# Editing a nanobody against 2-dehydropantoate 2-reductase

The target is bacterial 2-dehydropantoate 2-reductase.

Target sequence: MAWRKLLQNAVAGLMVLTGRRAGMFAREDITALGLAYLRECLQVARAEGAALSENVPEEIIAGFHRAPADLSTSILIDRLNGRPLEWDIRNGVVQRRGRQHGIPTPLSDIIVPLLAAASDGPG

Starting nanobody, numbered sequentially along the chain: EVQLVESGGGLVQPGRSLTLSCAASGSITDNDIVGWYRQAPGKQRELVAAIFQRVIYYADSVKGRFTISRDNAKNSIYLQMNSLRPEDTALYYCARVIIGRTVPFYWGQGTQVTVSS

Modelled complex:
Amino acid sequence: MAWRKLLQNAVAGLMVLTGRRAGMFAREDITALGLAYLRECLQVARAEGAALSENVPEEIIAGFHRAPADLSTSILIDRLNGRPLEWDIRNGVVQRRGRQHGIPTPLSDIIVPLLAAASDGPG
Amino acid sequence: EVQLVESGGGLVQPGRSLTLSCAASGSITDNDIVGWYRQAPGKQRELVAAIFQRVIYYADSVKGRFTISRDNAKNSIYLQMNSLRPEDTALYYCARVIIGRTVPFYWGQGTQVTVSS
Repeated sequence: MAWRKLLQNAVAGLMVLTGRRAGMFAREDITALGLAYLRECLQVARAEGAALSENVPEEIIAGFHRAPADLSTSILIDRLNGRPLEWDIRNGVVQRRGRQHGIPTPLSDIIVPLLAAASDGPG
Repeated sequence: EVQLVESGGGLVQPGRSLTLSCAASGSITDNDIVGWYRQAPGKQRELVAAIFQRVIYYADSVKGRFTISRDNAKNSIYLQMNSLRPEDTALYYCARVIIGRTVPFYWGQGTQVTVSS
């Protein structure tokens, strides 16, 4: 399991939900949500045996702060995934493995279905 | 203290409609994720509908019958439930993710919907 890549996908998912580019992470409130979501995912990854430090969420967010502010969601998704829309499958792994380890995933429980809905097009 | 208070539940006949309301303490903004969950007796809680900005999710079991909406000016979240079925019987919870909080996820206490002849 490529857990660091999955954590990067989790953060990129917020760009999909907002329809905004990477510059949105300059906002403190978006950064706080991104960190909370990444920390939830990290707990599950570490329980699965991933050798990821406690600082990985901050490292991933810092990477977005250094990225071009106009970097589009579609370009970023292509770079991370190579396929257009398996968010519910990939991010759903966090929910399934969290349940197996008794780790609550309340953010994943609501964010993953919204990502799947965003992938089906505008409602 | 974050509070969510659901209302609008009740006993209704199959085929009828109900509107659930959720009053939130503090301001709801477009950066909040809001949703409705339900829990039937003996079952796990399931997400029924959620909204974040322009993105809306519905569970397959309610798609086409239920509509989620929110009114940020009134700090309220709504669930319009049409063509109700006995399997919609559950305790319905409003949920909110407040961006910028260390603990961002909150629930209400729920409102009961019973669909029965």

All structures and binding outcomes here are computed predictions, not laboratory measurements.

## The hydrophobic centre

The first design makes the edit Val97→Tyr in the binder's CDR3 loop, where valine rests against target Leu107. In summary, the edit is a setback for predicted binding. Tyrosine keeps that contact and reaches target Leu33, as does binder Phe52. Added contacts need not help: a large ring with a polar hydroxyl probably fits poorly between these leucines.

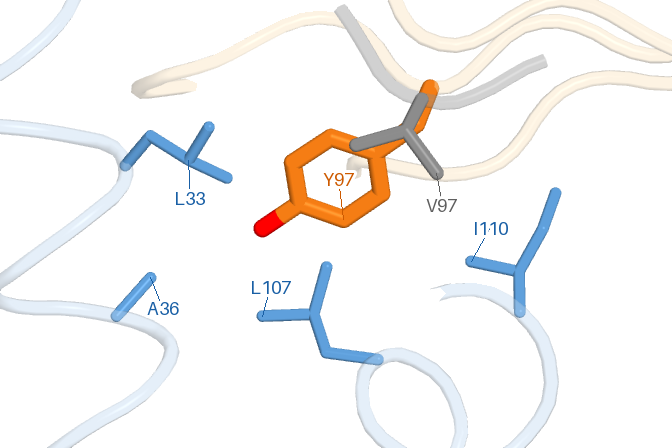
Val97→Tyr near target Leu33 and Leu107, with the old side chain gray, the new one orange and target residues blue. Each close-up shows one of several predicted models, with close polar atoms joined by dashes; the discussion ignores those that don't recur across predictions.

Ala50→Trp changes a CDR2 residue whose methyl group meets target Ile110 and Leu114. What it does, basically, is reduce predicted binding sharply. The nanobody can no longer be placed reliably on the target, which suggests that this position lies too close to the helix to hold an indole ring.

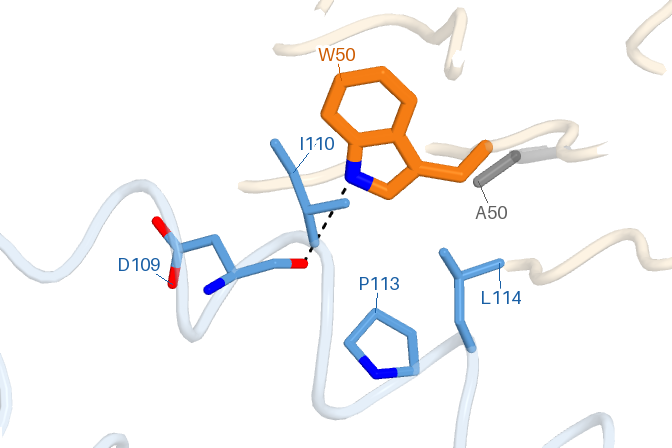
Ala50→Trp beside target Ile110, Pro113 and Leu114.

The next design pairs Phe52→His in CDR2 with Phe105→Val in CDR3. Phe52 lies against target Leu17 and Thr18, and Phe105 against target Pro106. Against the running best, still the starting nanobody, this variant loses heavily on predicted affinity. No dependable bound arrangement emerges. Both edits remove nonpolar surface, but their effects cannot be separated.

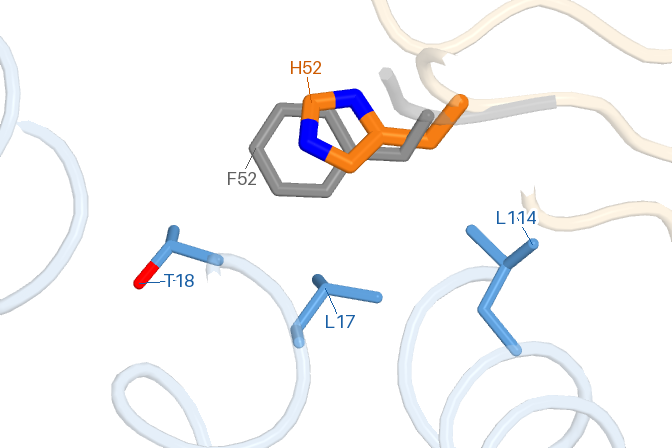
Phe52→His beside target Leu17, Thr18 and Leu114.

## The CDR2 patch and surrounding loops

Ile28→Leu alters a CDR1 residue with no lasting target contact, while Val55→Ile alters a CDR2 residue nestled among target Leu17, Leu114, Ala117 and Ala118. Introduced together, they produce a gain in predicted binding, and both are carried forward in a new running best. Ile55 touches the same residues as valine, and framework Gln44 gains a hydrogen bond to target Arg99. The contacts do not reveal which edit is responsible.

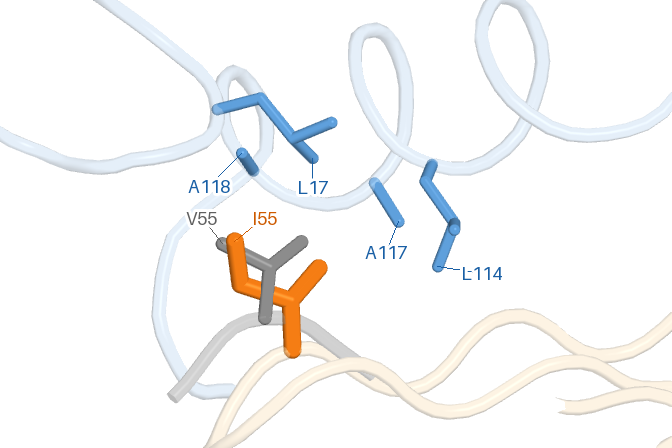
Val55→Ile among target Leu17, Leu114, Ala117 and Ala118.

Asn31→Gln lengthens a CDR1 side chain that only grazes target Arg27 in the running best. The variant is predicted to be affinity-lowering. Glutamine makes the same glancing contact, so the contacts leave the loss unexplained; its extra methylene may add flexibility without finding a partner.

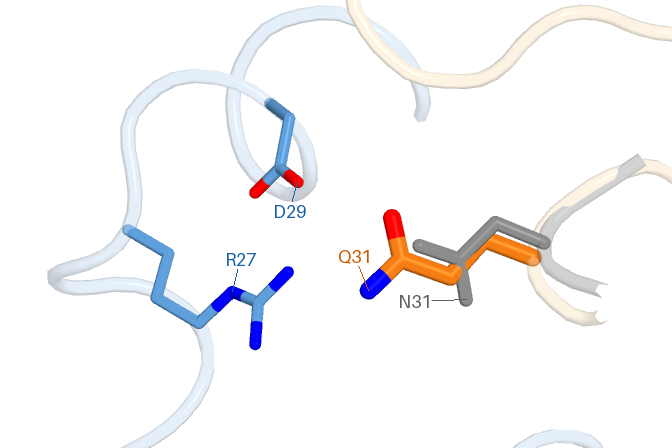
Asn31→Gln near target Arg27 and Asp29.

Ile55→Val and Ile99→Val each remove one carbon. Ile55 sits in the target patch around Leu17 and Leu114, while Ile99, in CDR3, touches target Asp29 and Leu33. The status of this pair is that predicted affinity is roughly retained, and the running best stands. Val55 loses touch with target Leu17, while Val99 keeps its neighbours and adds target Ile30. Both sites seem to accept a slightly smaller branched side chain.

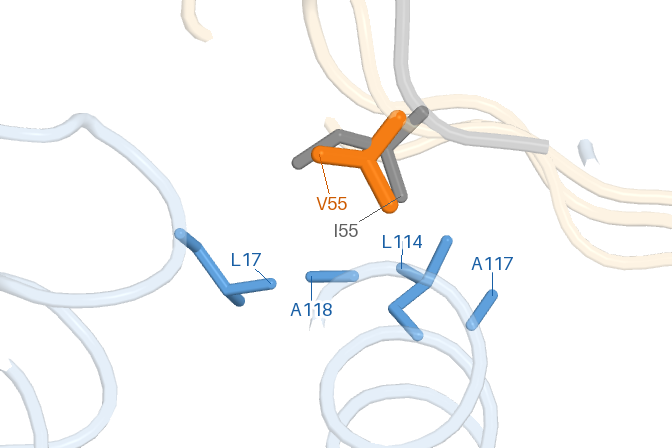
Ile55→Val with target Leu17, Leu114, Ala117 and Ala118.

Ile98→Thr puts a smaller, more polar residue at a CDR3 position with no persistent target contact. For modelled binding, this amounts to a setback. Threonine does not engage the target either, and the hydrogen bond from binder Gln44 to target Arg99 disappears. Ile98 may matter indirectly, by supporting the shape of the loop.

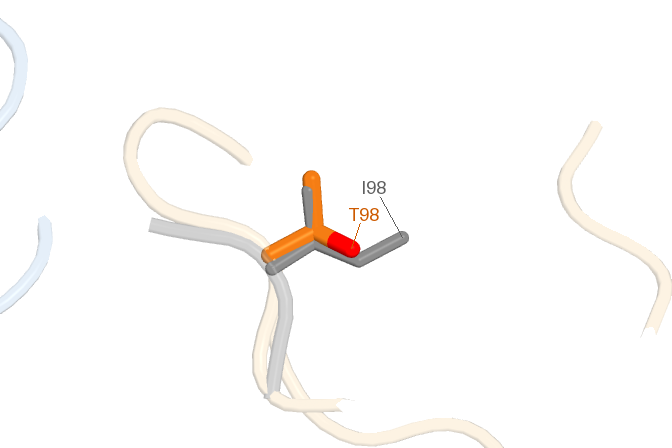
Ile98→Thr, with no target residue near enough to draw.

Another design combines Ile55→Val, in the CDR2 patch, with Val97→Trp, where valine touches target Leu107. In essence, the pair cuts predicted binding severely. No trustworthy placement on the target is found. Crowding by tryptophan is the likelier cause, since tyrosine at 97 is also unfavourable and valine at 55 is tolerated alongside Val99.

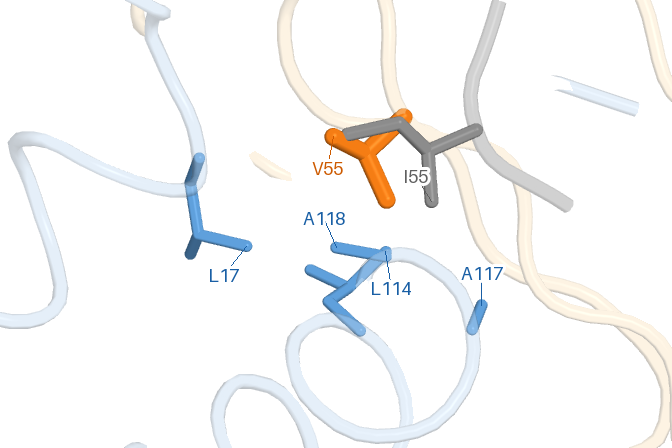
Ile55→Val facing target Leu17, Leu114, Ala117 and Ala118.

Ile55→Val now comes alone, shortening the side chain that meets target Leu17, Leu114, Ala117 and Ala118. Against the running best, it about ties on predicted affinity, so Ile55 stays. Valine gives up only the Leu17 contact. This strengthens the case against Trp97, and suggests that Leu28 contributes to the earlier gain despite making no steady contact.

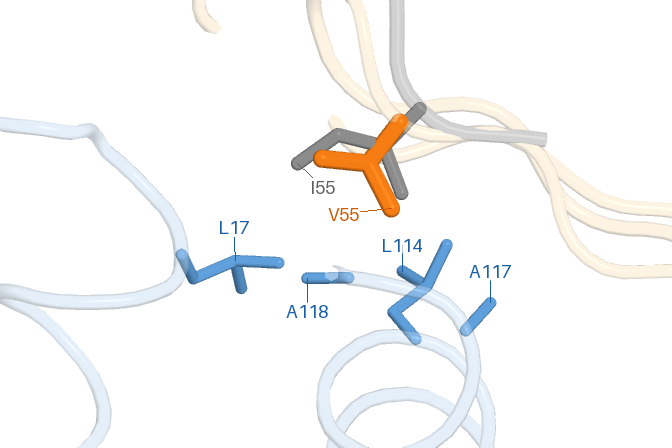
Ile55→Val amid target Leu17, Leu114, Ala117 and Ala118.

## Around target Pro106 and Leu107

Gln53→Glu adds a negative charge at a CDR2 position that has no stable target contact in the running best, and Phe105→Tyr adds a hydroxyl to the ring beside target Pro106. Together they produce essentially no net change in predicted binding, and neither is kept. Glu53 remains unengaged, while Tyr105 touches target Leu107 as well as Pro106. Both edits may be harmless, or their effects may cancel.

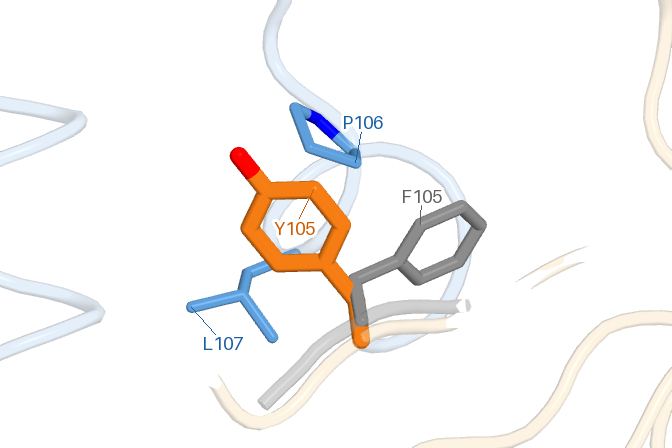
Phe105→Tyr beside target Pro106 and Leu107.

Phe105→Ile replaces that same ring on target Pro106 with a branched aliphatic side chain. This variant is predicted to be strongly affinity-enhancing and becomes the running best. Ile105 contacts target Pro106 and Leu107, while binder Pro104 leaves target Ala36 and Leu107. Binder Arg101 now forms a salt bridge with target Glu28, and binder Asn31 a hydrogen bond with target Asp29. Because tyrosine also reaches Leu107, that contact alone is an unlikely explanation. Isoleucine more plausibly lets CDR3 settle so that the polar pairs can form.

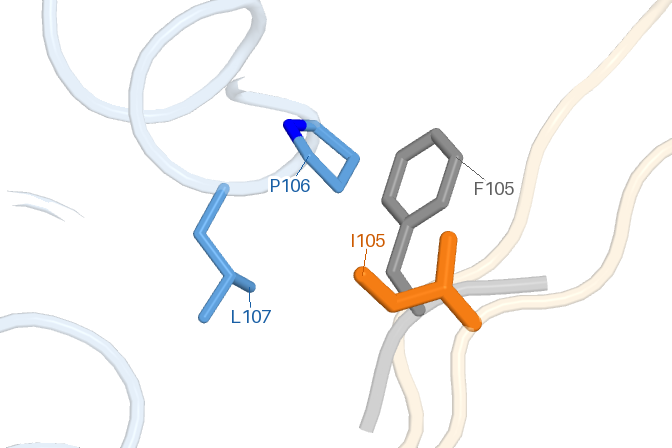
Phe105→Ile beside target Pro106 and Leu107.

## The Leu17 patch and the Glu28 helix of the target

Ile55→Asn comes with Ile105→Leu. In the running best, Ile55 touches target Leu17, Leu114 and Ala118, and Ile105 touches target Pro106 and Leu107. Predicted affinity is greatly diminished. Asn55 hydrogen-bonds to the backbone of Leu17 but leaves its other partners, Leu105 keeps only Pro106, and the salt bridge is lost. The new hydrogen bond apparently cannot repay these losses, though neither edit can be blamed alone.

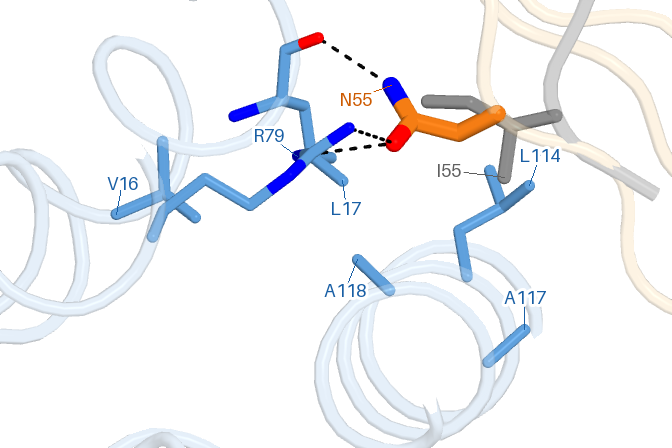
Ile55→Asn near target Val16, Leu17, Leu114 and Ala118.

Ile55→Gly removes the side chain that meets target Leu17, Leu114 and Ala118. The predicted result, in short, is a major setback. Glycine merely brushes the two leucines. Other contacts appear, but binder Ile105 loses target Leu107 and the salt bridge breaks. An unfilled patch and a more flexible CDR2 probably shift the whole interface.

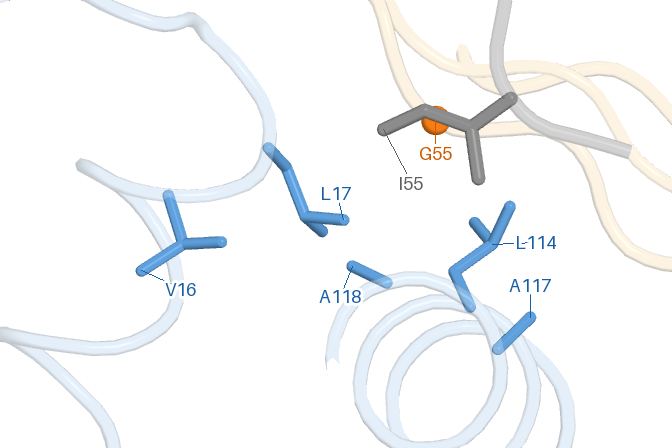
Ile55→Gly near target Leu17, Leu114 and Ala118.

Arg101→Ser replaces the CDR3 residue that lies along target Glu28 and pairs with its charge. Put simply, the edit greatly weakens predicted binding. Serine finds no steady partner, and binder Asn31, Ile55 and Ile99 lose contact with target Asp29, Leu17 and Leu33, respectively. The long, positively charged arginine seems to anchor more than its own site.

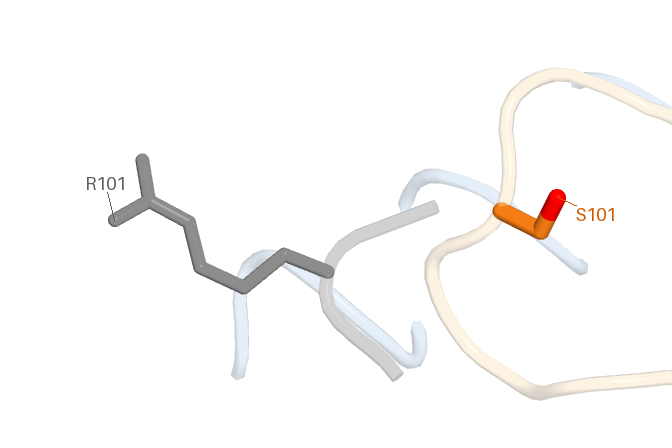
Arg101→Ser, with the old binder overlaid on the new pose and no target residue near enough to draw.

Val103→Ile adds one carbon to a CDR3 residue seated against target Ala32, Leu33 and Ala36. Compared with the running best, the variant loses by a wide margin on predicted affinity. Ile103 holds none of those contacts, binder Pro104 returns to target Leu107, and the salt bridge goes. The fit against this helix is probably so close that even a conservative enlargement displaces the loop.

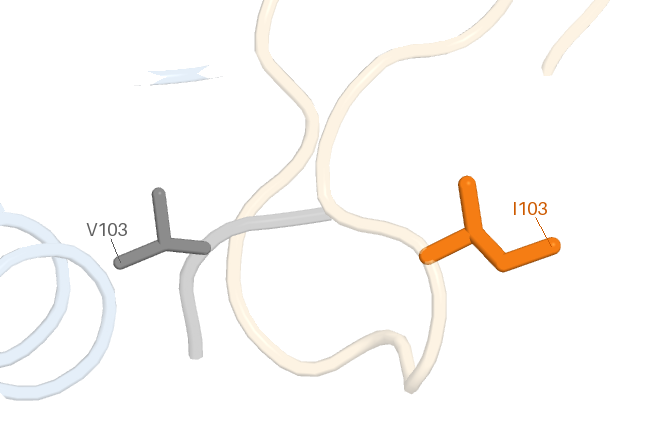
Val103→Ile, with the old binder superimposed on the new pose and no target residue within drawing range.

## Across the helical face

Ile33→Trp enlarges a CDR1 residue touching target Ile110, while Tyr57→Ser removes a CDR2 ring lying over target Pro113 and Leu114. Introduced into the running best, they produce a large loss in predicted binding. The complex is too uncertain for contacts to be read. Crowding at 33, lost coverage at 57, or both could be responsible.

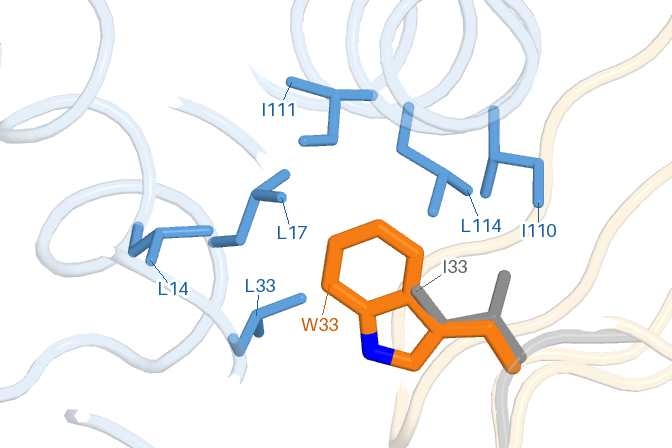
Ile33→Trp among target Leu17, Leu33, Ile110, Ile111 and Leu114.

Ile55→Val and Arg101→Ser together alter the residue in the target's Leu17 patch and the partner of target Glu28. The variant is predicted to be strongly affinity-lowering. Val55 keeps the contacts of isoleucine, but Ser101 is disengaged and binder Val103 slips off target Ala32 and Leu33. Given how each edit fares alone, losing arginine is the likely cause.

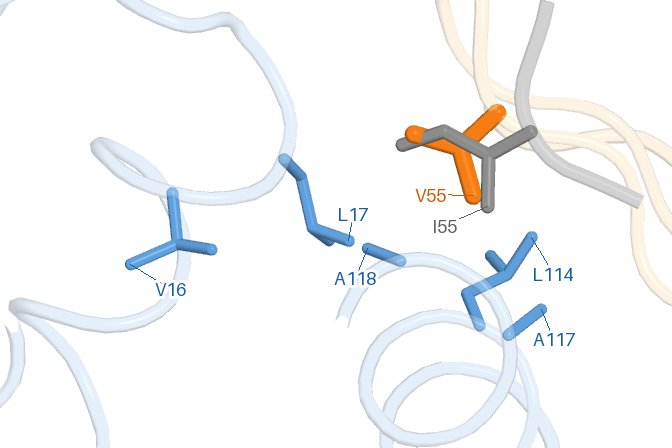
Ile55→Val near target Val16, Leu17, Leu114 and Ala118.

Phe52→Tyr adds a hydroxyl to the ring against target Leu17 and Thr18, and Ile99→His puts a polar ring where isoleucine meets target Asp29 and Leu33. Predicted affinity is much diminished versus the running best. Tyr52 additionally reaches target Leu114, but His99 loses Leu33 and the salt bridge vanishes. Added polarity may suit these largely nonpolar sites poorly, though neither edit is isolated.

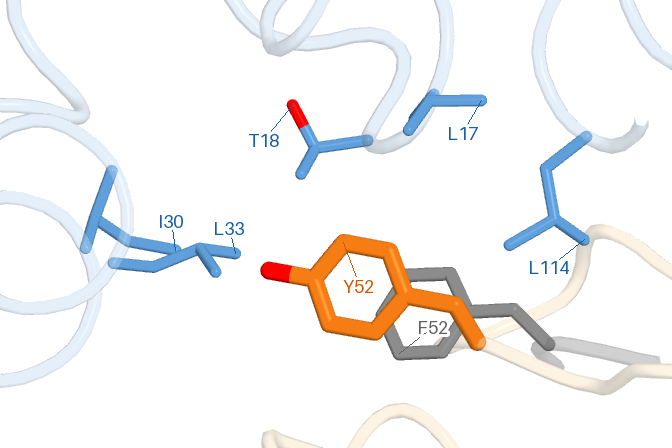
Phe52→Tyr near target Leu17, Thr18 and Leu114.

## The whole interface

The best design overall carries Ile28→Leu, Val55→Ile and Phe105→Ile. It is predicted to bind far better than the starting nanobody, with a confidently modelled interface.

Final sequence: EVQLVESGGGLVQPGRSLTLSCAASGSLTDNDIVGWYRQAPGKQRELVAAIFQRIIYYADSVKGRFTISRDNAKNSIYLQMNSLRPEDTALYYCARVIIGRTVPIYWGQGTQVTVSS

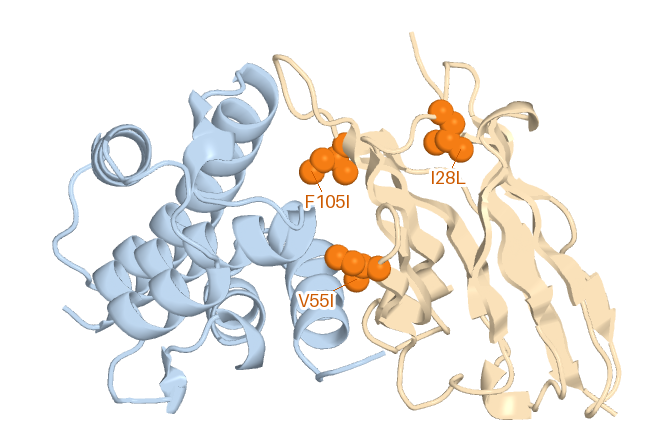
The final complex, with the target pale blue, the binder pale orange and the side chains changed from the start as orange spheres.

The predictions favor a binder that covers the target's hydrophobic helices with closely sized nonpolar side chains. That means small Ala50 against target Ile110 and Leu114, compact Val97 against target Leu107, Val103 against target Ala32, Leu33 and Ala36, and isoleucine or valine at 55. At 105, isoleucine is preferred to an aromatic ring. Binder Ile33, Leu47, Phe52, Tyr57 and Ile99 complete this surface, although no design tests them singly.

At the acidic edge, the predictions favor binder Arg101 paired with target Glu28, and the short amide of binder Asn31 beside target Asp29. They argue against bulky rings at 50 or 97, enlarging 103, stripping the side chain from 55 and removing the arginine at 101. They also advise care with residues such as binder Ile98, which can matter without steadily touching the target.